Nanobody edits against a Halomonas nuclear transport factor 2 family protein

Target, a nuclear transport factor 2 family protein from Halomonas (possibly a single domain): MVRDQRALIDQYVNAYNAFDIEGMLAPLHDDVEFSSVRRGERNAHVRGQTQFRHLAEHAKRLFSSRQLRVLRYDLDQTPASVDVRFCGVLEFDMPDGPRQGETVEFEGRSEFTFQEGLIRRIIDIS

Starting nanobody binder, numbered sequentially rather than by an antibody scheme: QVQLVESGGGLVQPGGRLRLSCAASGFNIIMAIEQWYRQSPGTERELVAAIYSGGNETDYGDSVKGRFTISRDNAKTTVYLEMNSLKPEDTATYYCSAWFFIRYYWGRGTQVTVSS

Co-folded model of the target and the binder:
């Protein structure tokens, strides 16, 4: 159970780092949900494999390289969560900087919910 | 510098149509995810439509699929929401947003009221 959860998270993160969209979709439930929450407000929400694919393909275009590294797993709770560090090199200028070719780096937290042995919900919290 | 200004809202009868516009400035519009959200009093903000970089991929909320169309005019730096077959339950404040990776920008909203 916890080992299965870690394996699913690792599969997702490894695929993300490899720019492997199909690999990211593989551990996801058919009814997967993704949300981005900032300061308690939901800013992004997609549901189902098709919408998730669209988001993932968009996000892939933003970086020439990217790495999401798990700093800590907190899998003994519901929802399970991980602390992560992101580092990526931009393919475009952001409005207030940084610029194309510069590195974006930050830490964040993601919550994972599981159903039928698959990732059912991902919430990125910042 | 980022600005999103919605227009085109108003009062319309059931079955009618409206076109919302979101004038965007201060960023490269094709590198963001542009979205329309709506909110009625006492409810959570809900996704209406999204358009991704390149303009080839679009997504819609279940309640509007088939009736609403999101589009983007890169030359005018404007995002549109074509709203057809409007229903009373579409009454809400409609917000334009732009998502740049981890940064979000929101317009002030425009009111749409569908009433018989």
């Amino acid at each position: 159970m916890v080992r299965d959860q870690r394996a699913l998270i690792d599969q997702y993160v490894n695929a993300y780092n490899a720019f492997d969209i199909e690999g990211m979709l593989a551990p996801l439930h058919d009814d997967v949900e993704f949300s981005s929450v900032r300061r308690g407000e939901r800013n992004a929400h997609v549901r189902g494999q098709t919408q998730f694919r669209h988001l993932a393909e968009h996000a892939k275009r933003l970086f020439s390289s990217r790495q999401l590294r798990v700093l800590r797993y907190d899998l003994d709770q519901t929802p399970a969560s991980v602390d992560v560090r992101f580092c990526g090199v931009l393919e475009f200028d952001m409005p207030d900087g940084p610029r194309q070719g510069e590195t974006v780096e930050f830490e964040g937290r993601s919550e994972f919910t599981f159903q039928e042995g698959l990732i059912r919900r991902i919430i990125d919290i910042s | 510098q980022v600005q999103l200004v919605e227009s085109g809202g108003g009062l319309v009868q059931p079955g009618g149509r409206l076109r919302l516009s979101c004038a965007a400035s201060g960023f490269n519009i094709i590198m963001a995810i542009e979205q329309w959200y709506r909110q009625s009093p006492g409810t959570e903000r809900e996704l209406v439509a999204a358009i991704y970089s390149g303009g080839n991929e679009t997504d819609y909320g279940d309640s509007v699929k088939g009736r609403f169309t999101i589009s983007r005019d890169n030359a005018k730096t404007t995002v549109y929401l074509e709203m057809n077959s409007l229903k009373p339950e579409d009454t809400a404040t409609y917000y334009c947003s732009a998502w740049f990776f981890i940064r979000y920008y929101w317009g002030r909203g425009t009111q749409v009221t569908v009433s018989s």

All structures and outcomes below are model predictions, not experimental measurements.

1. When Y52->F was modeled in the binder's CDR2, the complex was destabilized relative to the starting design. Y52 had lain against target helix residues H54, L55 and H58, whereas F52 met Q51 and H54. Hydrogen bonds from binder S53 to target H58 and from binder D59 to target H54 were also lost. The tyrosine hydroxyl may have helped orient the ring along this partly polar helix. The edit was dropped.

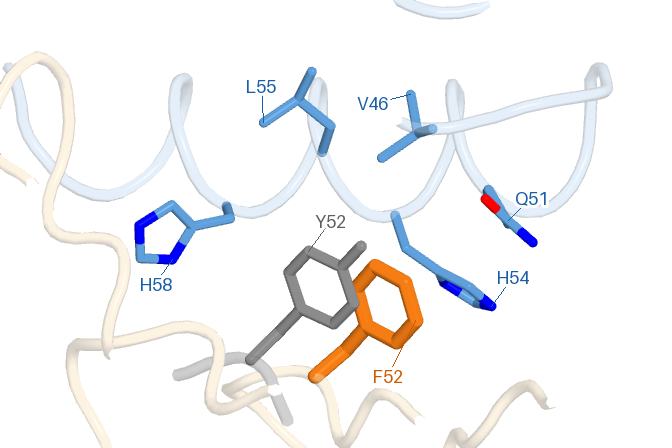
Y52->F near target H54, L55 and H58, with the old side chain gray, the new one orange and target residues blue. Each close-up shows one of several predicted models, with close polar atoms joined by dashes; only those that persist from model to model count as bonds in the text.

2. Predicted affinity for Y104->G, in CDR3, was improved. The tyrosine had rested on target strand residues N43 and A44, while glycine only grazed N43. Binder W99 gained contact with target S36, and binder Y105 with target P95, suggesting that removing the ring let its neighbors settle. This became the best design so far.

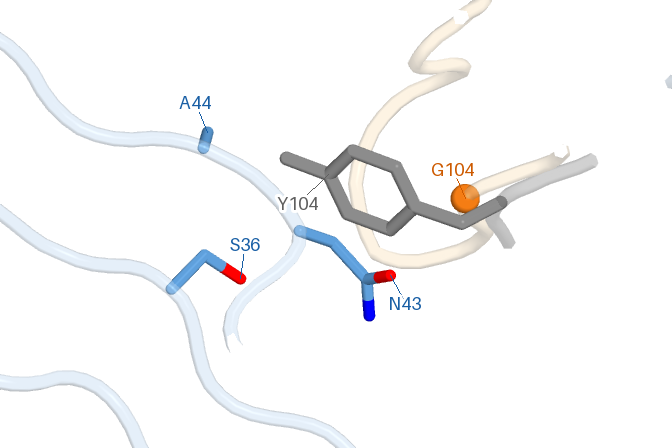
Y104->G beside target S36, N43 and A44.

3. With Y52->R/S53->N/D59->S, affinity was expected to fall sharply. In CDR2, R52 lost target L55 and brought a positive charge close to target R61. N53 gave up serine's hydrogen bonds to target H58, and S59 kept target Q51 but lost the aspartate's bond to H54. Charge repulsion and lost bonds were both plausible costs, though they could not be separated. The edits were discarded.

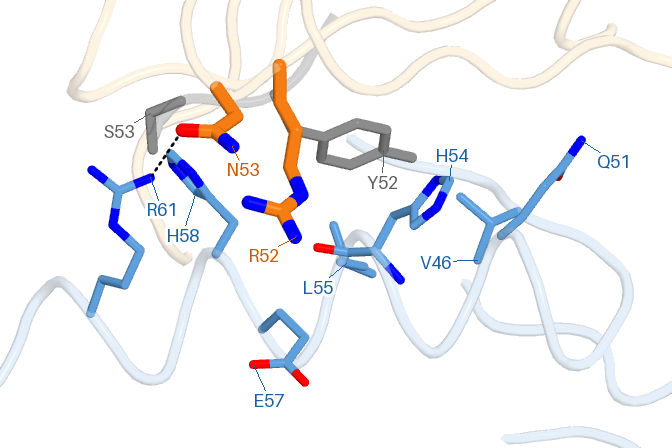
Y52->R/S53->N with target H54, L55, H58 and R61.

4. If the binder underwent E57->Y, the complex was predicted to form less readily. This CDR2 glutamate had touched only target H54, and tyrosine reached T50 and Q51 as well. However, binder Y52 and S53 lost their hold on target H58. The larger ring seemed to gain surface at the expense of the loop's existing fit, and it was not kept.

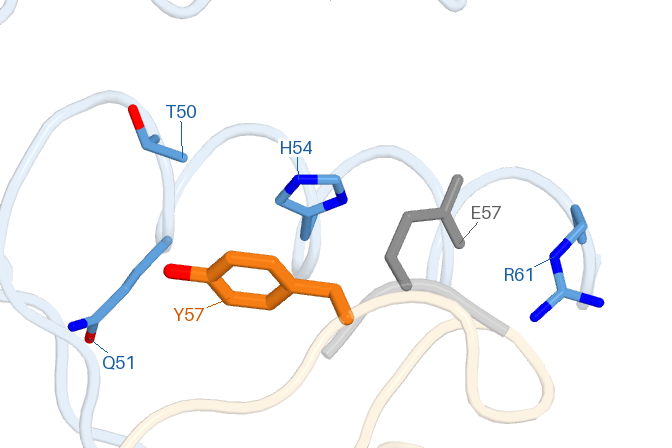
E57->Y alongside target T50, Q51 and H54.

5. Modeling W99->F in CDR3 stabilized the complex. Phenylalanine retained tryptophan's contacts with target S36, N43, A44 and L55, giving up only F34. The contacts alone did not explain the gain, although a smaller hydrophobic ring may have fitted more easily between the target's strands and helix. This candidate, which also carried G104, became the best design so far.

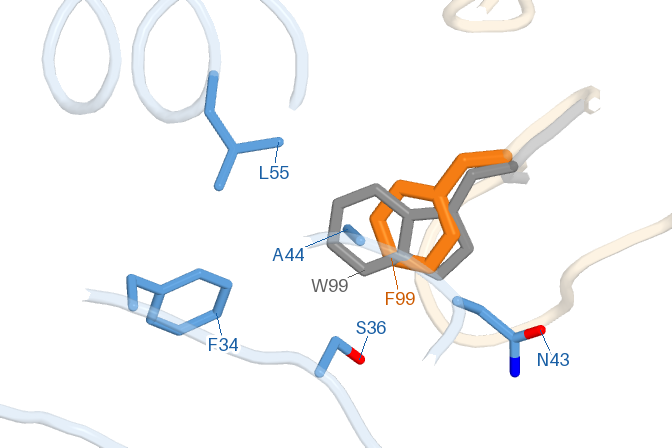
W99->F among target F34, S36, N43, A44 and L55.

6. Predicted affinity for E57->A was essentially unaltered. Alanine touched target H54 just as glutamate had, so the acidic group at this CDR2 position appeared to contribute little. The best design so far retained E57.

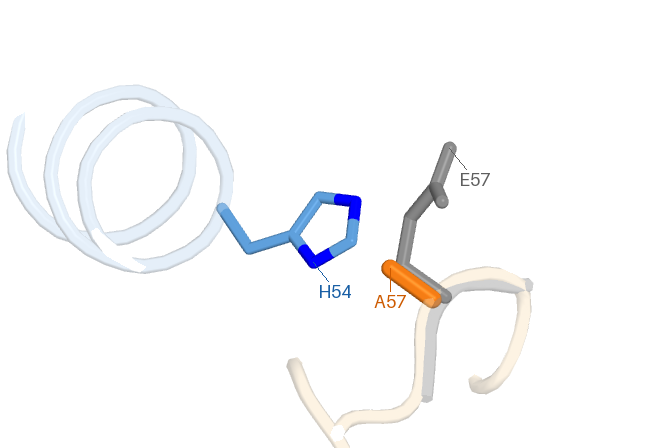
E57->A next to target H54.

7. In the event of D59->Y, affinity was expected to decrease greatly. The CDR2 aspartate had contacted target Q51 and hydrogen-bonded to H54, but tyrosine kept only Q51. Binder Y52 also lost target L55 and H58, and framework Y37 lost its bond to the backbone of target H45. A short hydrogen-bond acceptor probably suited H54 better than a bulky ring. D59 was retained.

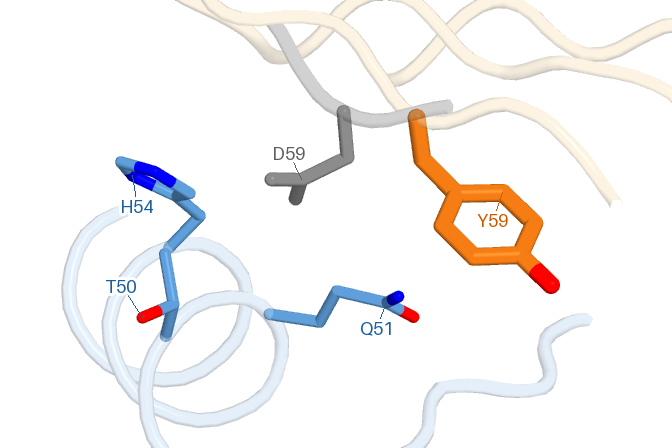
D59->Y with target T50, Q51 and H54.

8. A binder carrying F27->M/Y52->W/S53->R was predicted to form its complex less readily. In CDR1, M27 preserved the contact with target P95. In CDR2, W52 gained target V46 but lost H58, and R53 only brushed target H58 and R61, without serine's backbone bond to H58. Binder D59 also stopped resting on target H54. A looser fit to the helix was a likely cause, though no edit was isolated. None was kept.

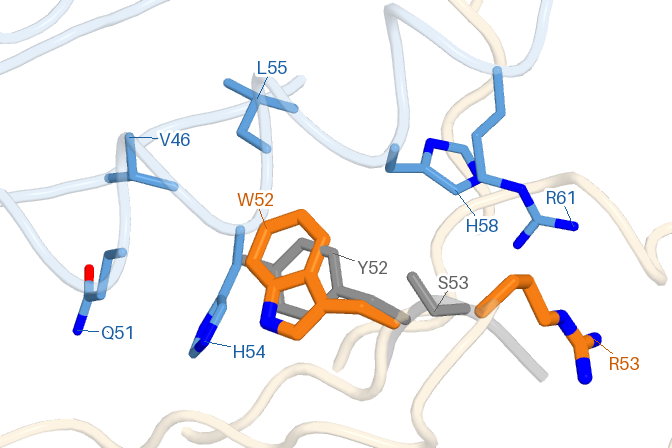
Y52->W/S53->R near target V46, H54, L55, H58 and R61.

9. When I33->F was modeled in CDR1, the complex was strongly destabilized. Isoleucine had sat against target H58, whereas phenylalanine lay on V46 and L55. Binder Y52 lost target L55 and H58, and binder Q35 lost its bond to the backbone of target N43. The new ring probably competed for space that Y52 needed, and the edit was dropped.

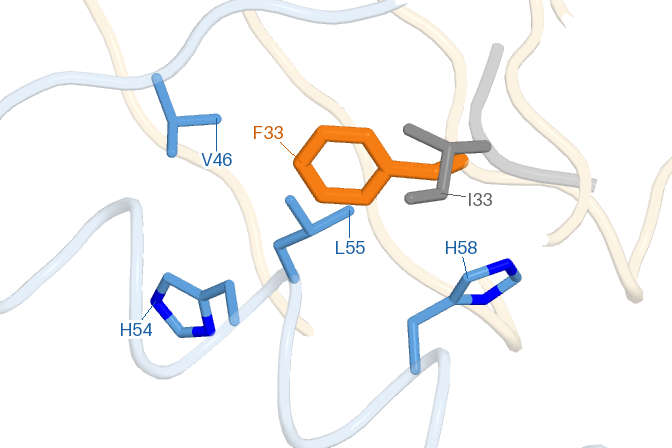
I33->F among target V46, H54, L55 and H58.

10. Predicted affinity for Q35->S, in CDR1, was about the same. Serine made no lasting contact in place of glutamine's hydrogen bond to the target N43 backbone. Meanwhile, the binder's framework engaged target E41 through a salt bridge from R45 and a hydrogen bond from W106, which may have compensated. Q35 stayed in the best design so far.

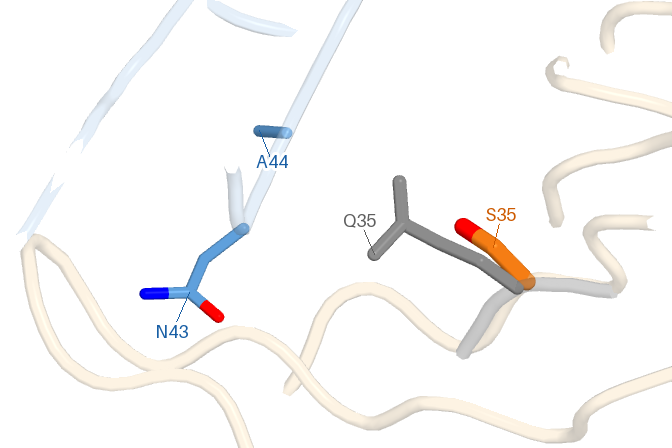
Q35->S beside target N43 and A44.

11. With M31->Q/E57->D/G104->F, a large decrease in affinity was expected. In CDR1, Q31 still met target F92 but lost the backbone bond to target H58, while D57 kept target H54. F104 put a ring back on target N43 and A44, and binder Q35 and Y37 lost their bonds to that strand's backbone. Renewed crowding would agree with candidate 2, but the other edits may have contributed. The set was discarded.

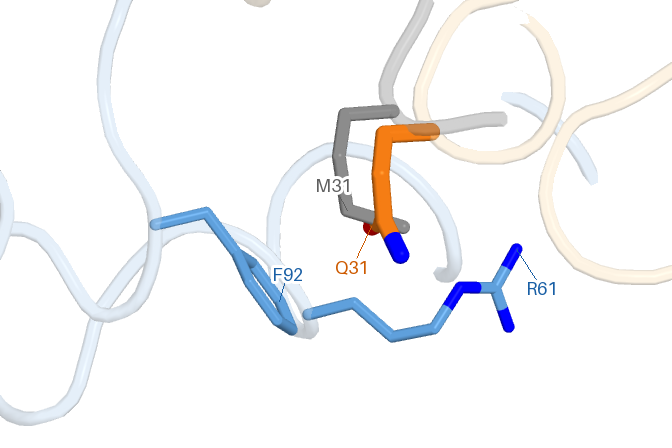
M31->Q near target R61 and F92.

12. If the binder underwent R103->D, the complex was predicted to form about as readily. This CDR3 arginine had rested on target M94 and bonded to the backbone of P95 and G97, at the price of lying near the like-charged target R38. Aspartate exchanged those loop contacts for a salt bridge to R38, and binder Y52 lost target H58. Gains and losses apparently balanced, and R103 remained.

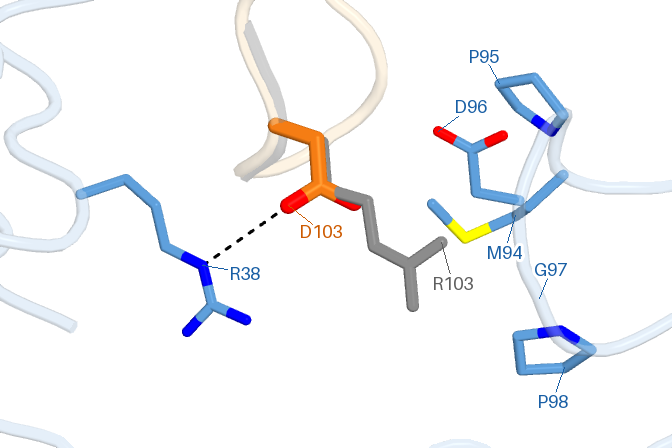
R103->D with target R38 and the loop from M94 to P98.

13. Modeling I33->V/S53->A/F99->L left the complex largely unaffected. V33 kept target H58, A53 lost the backbone bond to it, and L99 retained only target N43 from phenylalanine's broader footprint. Elsewhere in CDR3, I102 gained a backbone bond to target N43 and R103 came to rest on target R38. Opposing effects may have canceled, and the candidate was not carried forward.

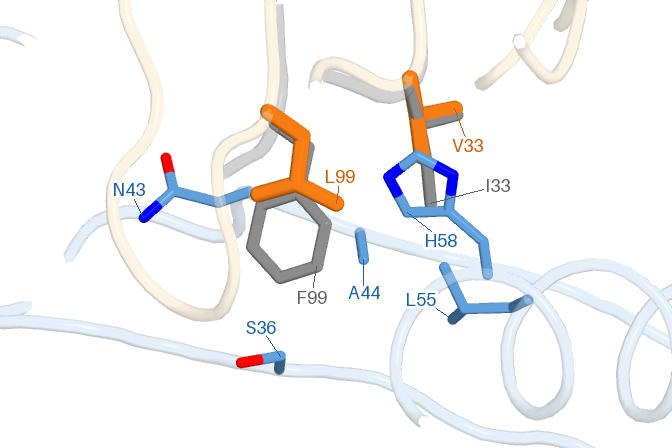
F99->L/I33->V with target S36, N43, A44, L55 and H58.

14. Predicted affinity for I33->V/S53->G/N56->G was improved. V33 again contacted target H58, and G53 bonded through its backbone to target R61 instead of H58. Position 56, in CDR2, had no lasting contact before or after. In CDR1, M31 gained target L62 and A32 gained a backbone bond to target H58. Smaller side chains and glycine's flexibility may have let both loops sit closer to the helix, though no single edit could be credited. This became the best design so far.

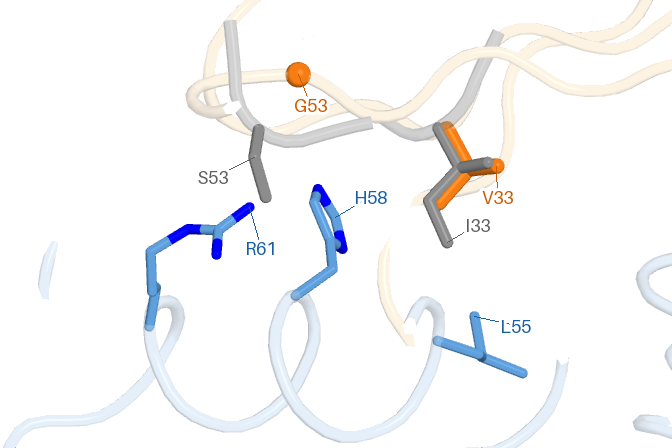
S53->G/I33->V beside target L55, H58 and R61.

15. In the event of G54->D, affinity was expected to stay about level. The CDR2 glycine had scarcely reached target R61, and aspartate formed a salt bridge with it. However, the backbone bonds from binder A32 to target H58 and from binder G53 to target R61 disappeared. The charge pair seemed merely to replace them, so G54 was retained.

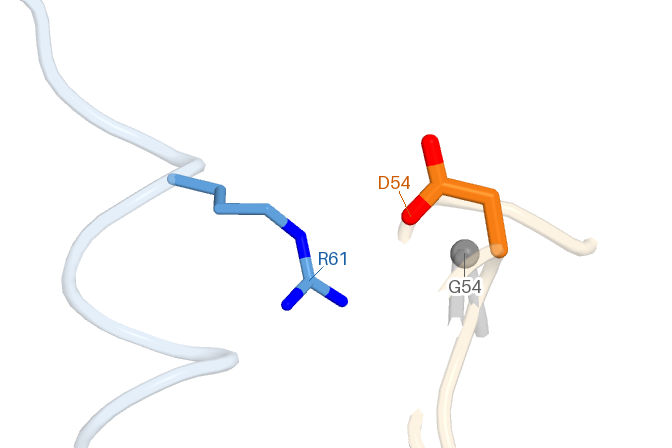
G54->D next to target R61.

16. With Q35->L/F99->E/G104->S, the complex was predicted to form less readily. L35 could not reproduce glutamine's bond to the target N43 backbone, although S104 hydrogen-bonded to N43. E99 bonded to the target A44 backbone but lost S36, N43 and L55. Bonds from binder A32, Y37 and R103 were also lost. Placing a charge in the partly hydrophobic site at 99 was one plausible cost among several. The edits were dropped.

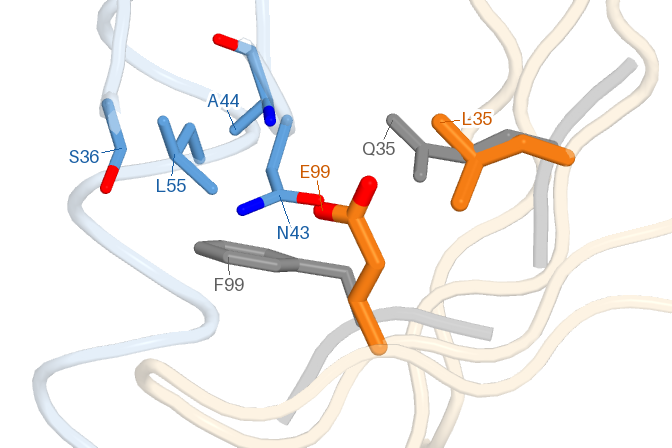
F99->E/Q35->L near target S36, N43, A44 and L55.

17. When N28->T/M31->F/R103->D was modeled, stability was essentially unchanged. Position 28, in CDR1, made no lasting contact in either form. F31 preserved methionine's contacts with target L62 and F92 and its backbone bond to H58, while D103 again traded the target loop for a salt bridge to R38. Binder F100 and Y105 gained target F92 and D96, respectively, but binder A32 lost its bond to target H58. The set was not adopted.

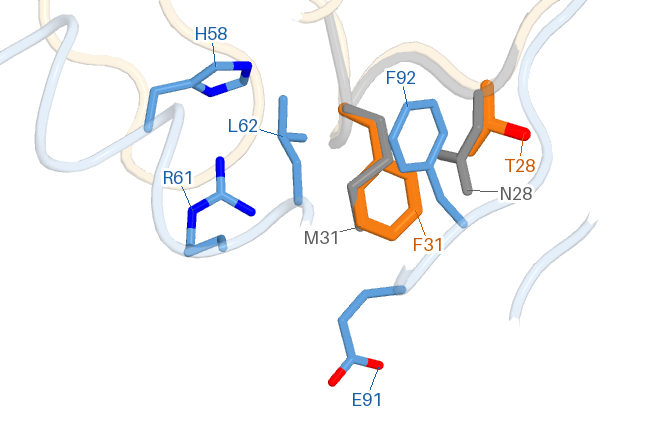
M31->F/N28->T with target H58, R61, L62 and F92.

The best design overall was candidate 14, which combined I33->V/S53->G/N56->G with the earlier W99->F and Y104->G. Its predicted binding was far better than that of the starting design, and its interface was modeled with confidence.

Final sequence: QVQLVESGGGLVQPGGRLRLSCAASGFNIIMAVEQWYRQSPGTERELVAAIYGGGGETDYGDSVKGRFTISRDNAKTTVYLEMNSLKPEDTATYYCSAFFFIRGYWGRGTQVTVSS

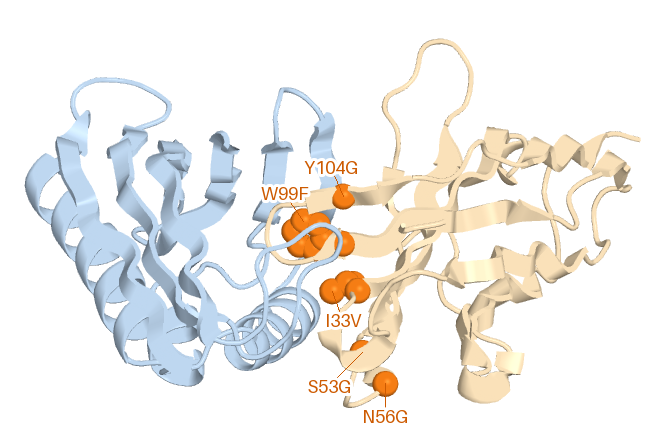
The whole final complex, with the target pale blue, the binder pale orange and side chains that differ from the start as orange spheres.

Along the target helix from Q51 to L62, the predictions favored tyrosine at binder position 52, lying across H54, L55 and H58, and aspartate at 59, bonded to H54. Every candidate that replaced either fared worse. They also favored a compact aliphatic residue at 33 and, as part of the same set of edits, glycines at 53 and 56, with the binder backbone bonding to target H58 and R61. Methionine or phenylalanine at 31 covered target L62 and F92.

At the target strand around N43 and A44, the predictions favored phenylalanine over tryptophan at binder position 99 and glycine at 104. The rest of CDR3 supplied mostly hydrophobic contacts that were never edited: F100 on target M94 and P95, F101 on target F63, F86 and F106, and I102 on target R38 and F106. Binder Q35, Y37 and W106 added hydrogen bonds to the strand, although the bond from Q35 appeared dispensable.

The predictions disfavored large rings at binder positions 33, 57, 59 and 104. Candidates with arginine at 52 or 53, near target R61, or with glutamate at 99 also fared worse, though only alongside other edits. Salt bridges to target R38 or R61 brought no predicted gain where they displaced existing contacts. Overall, the models favored making room for the binder's loops to fit the target over adding bulk or charge.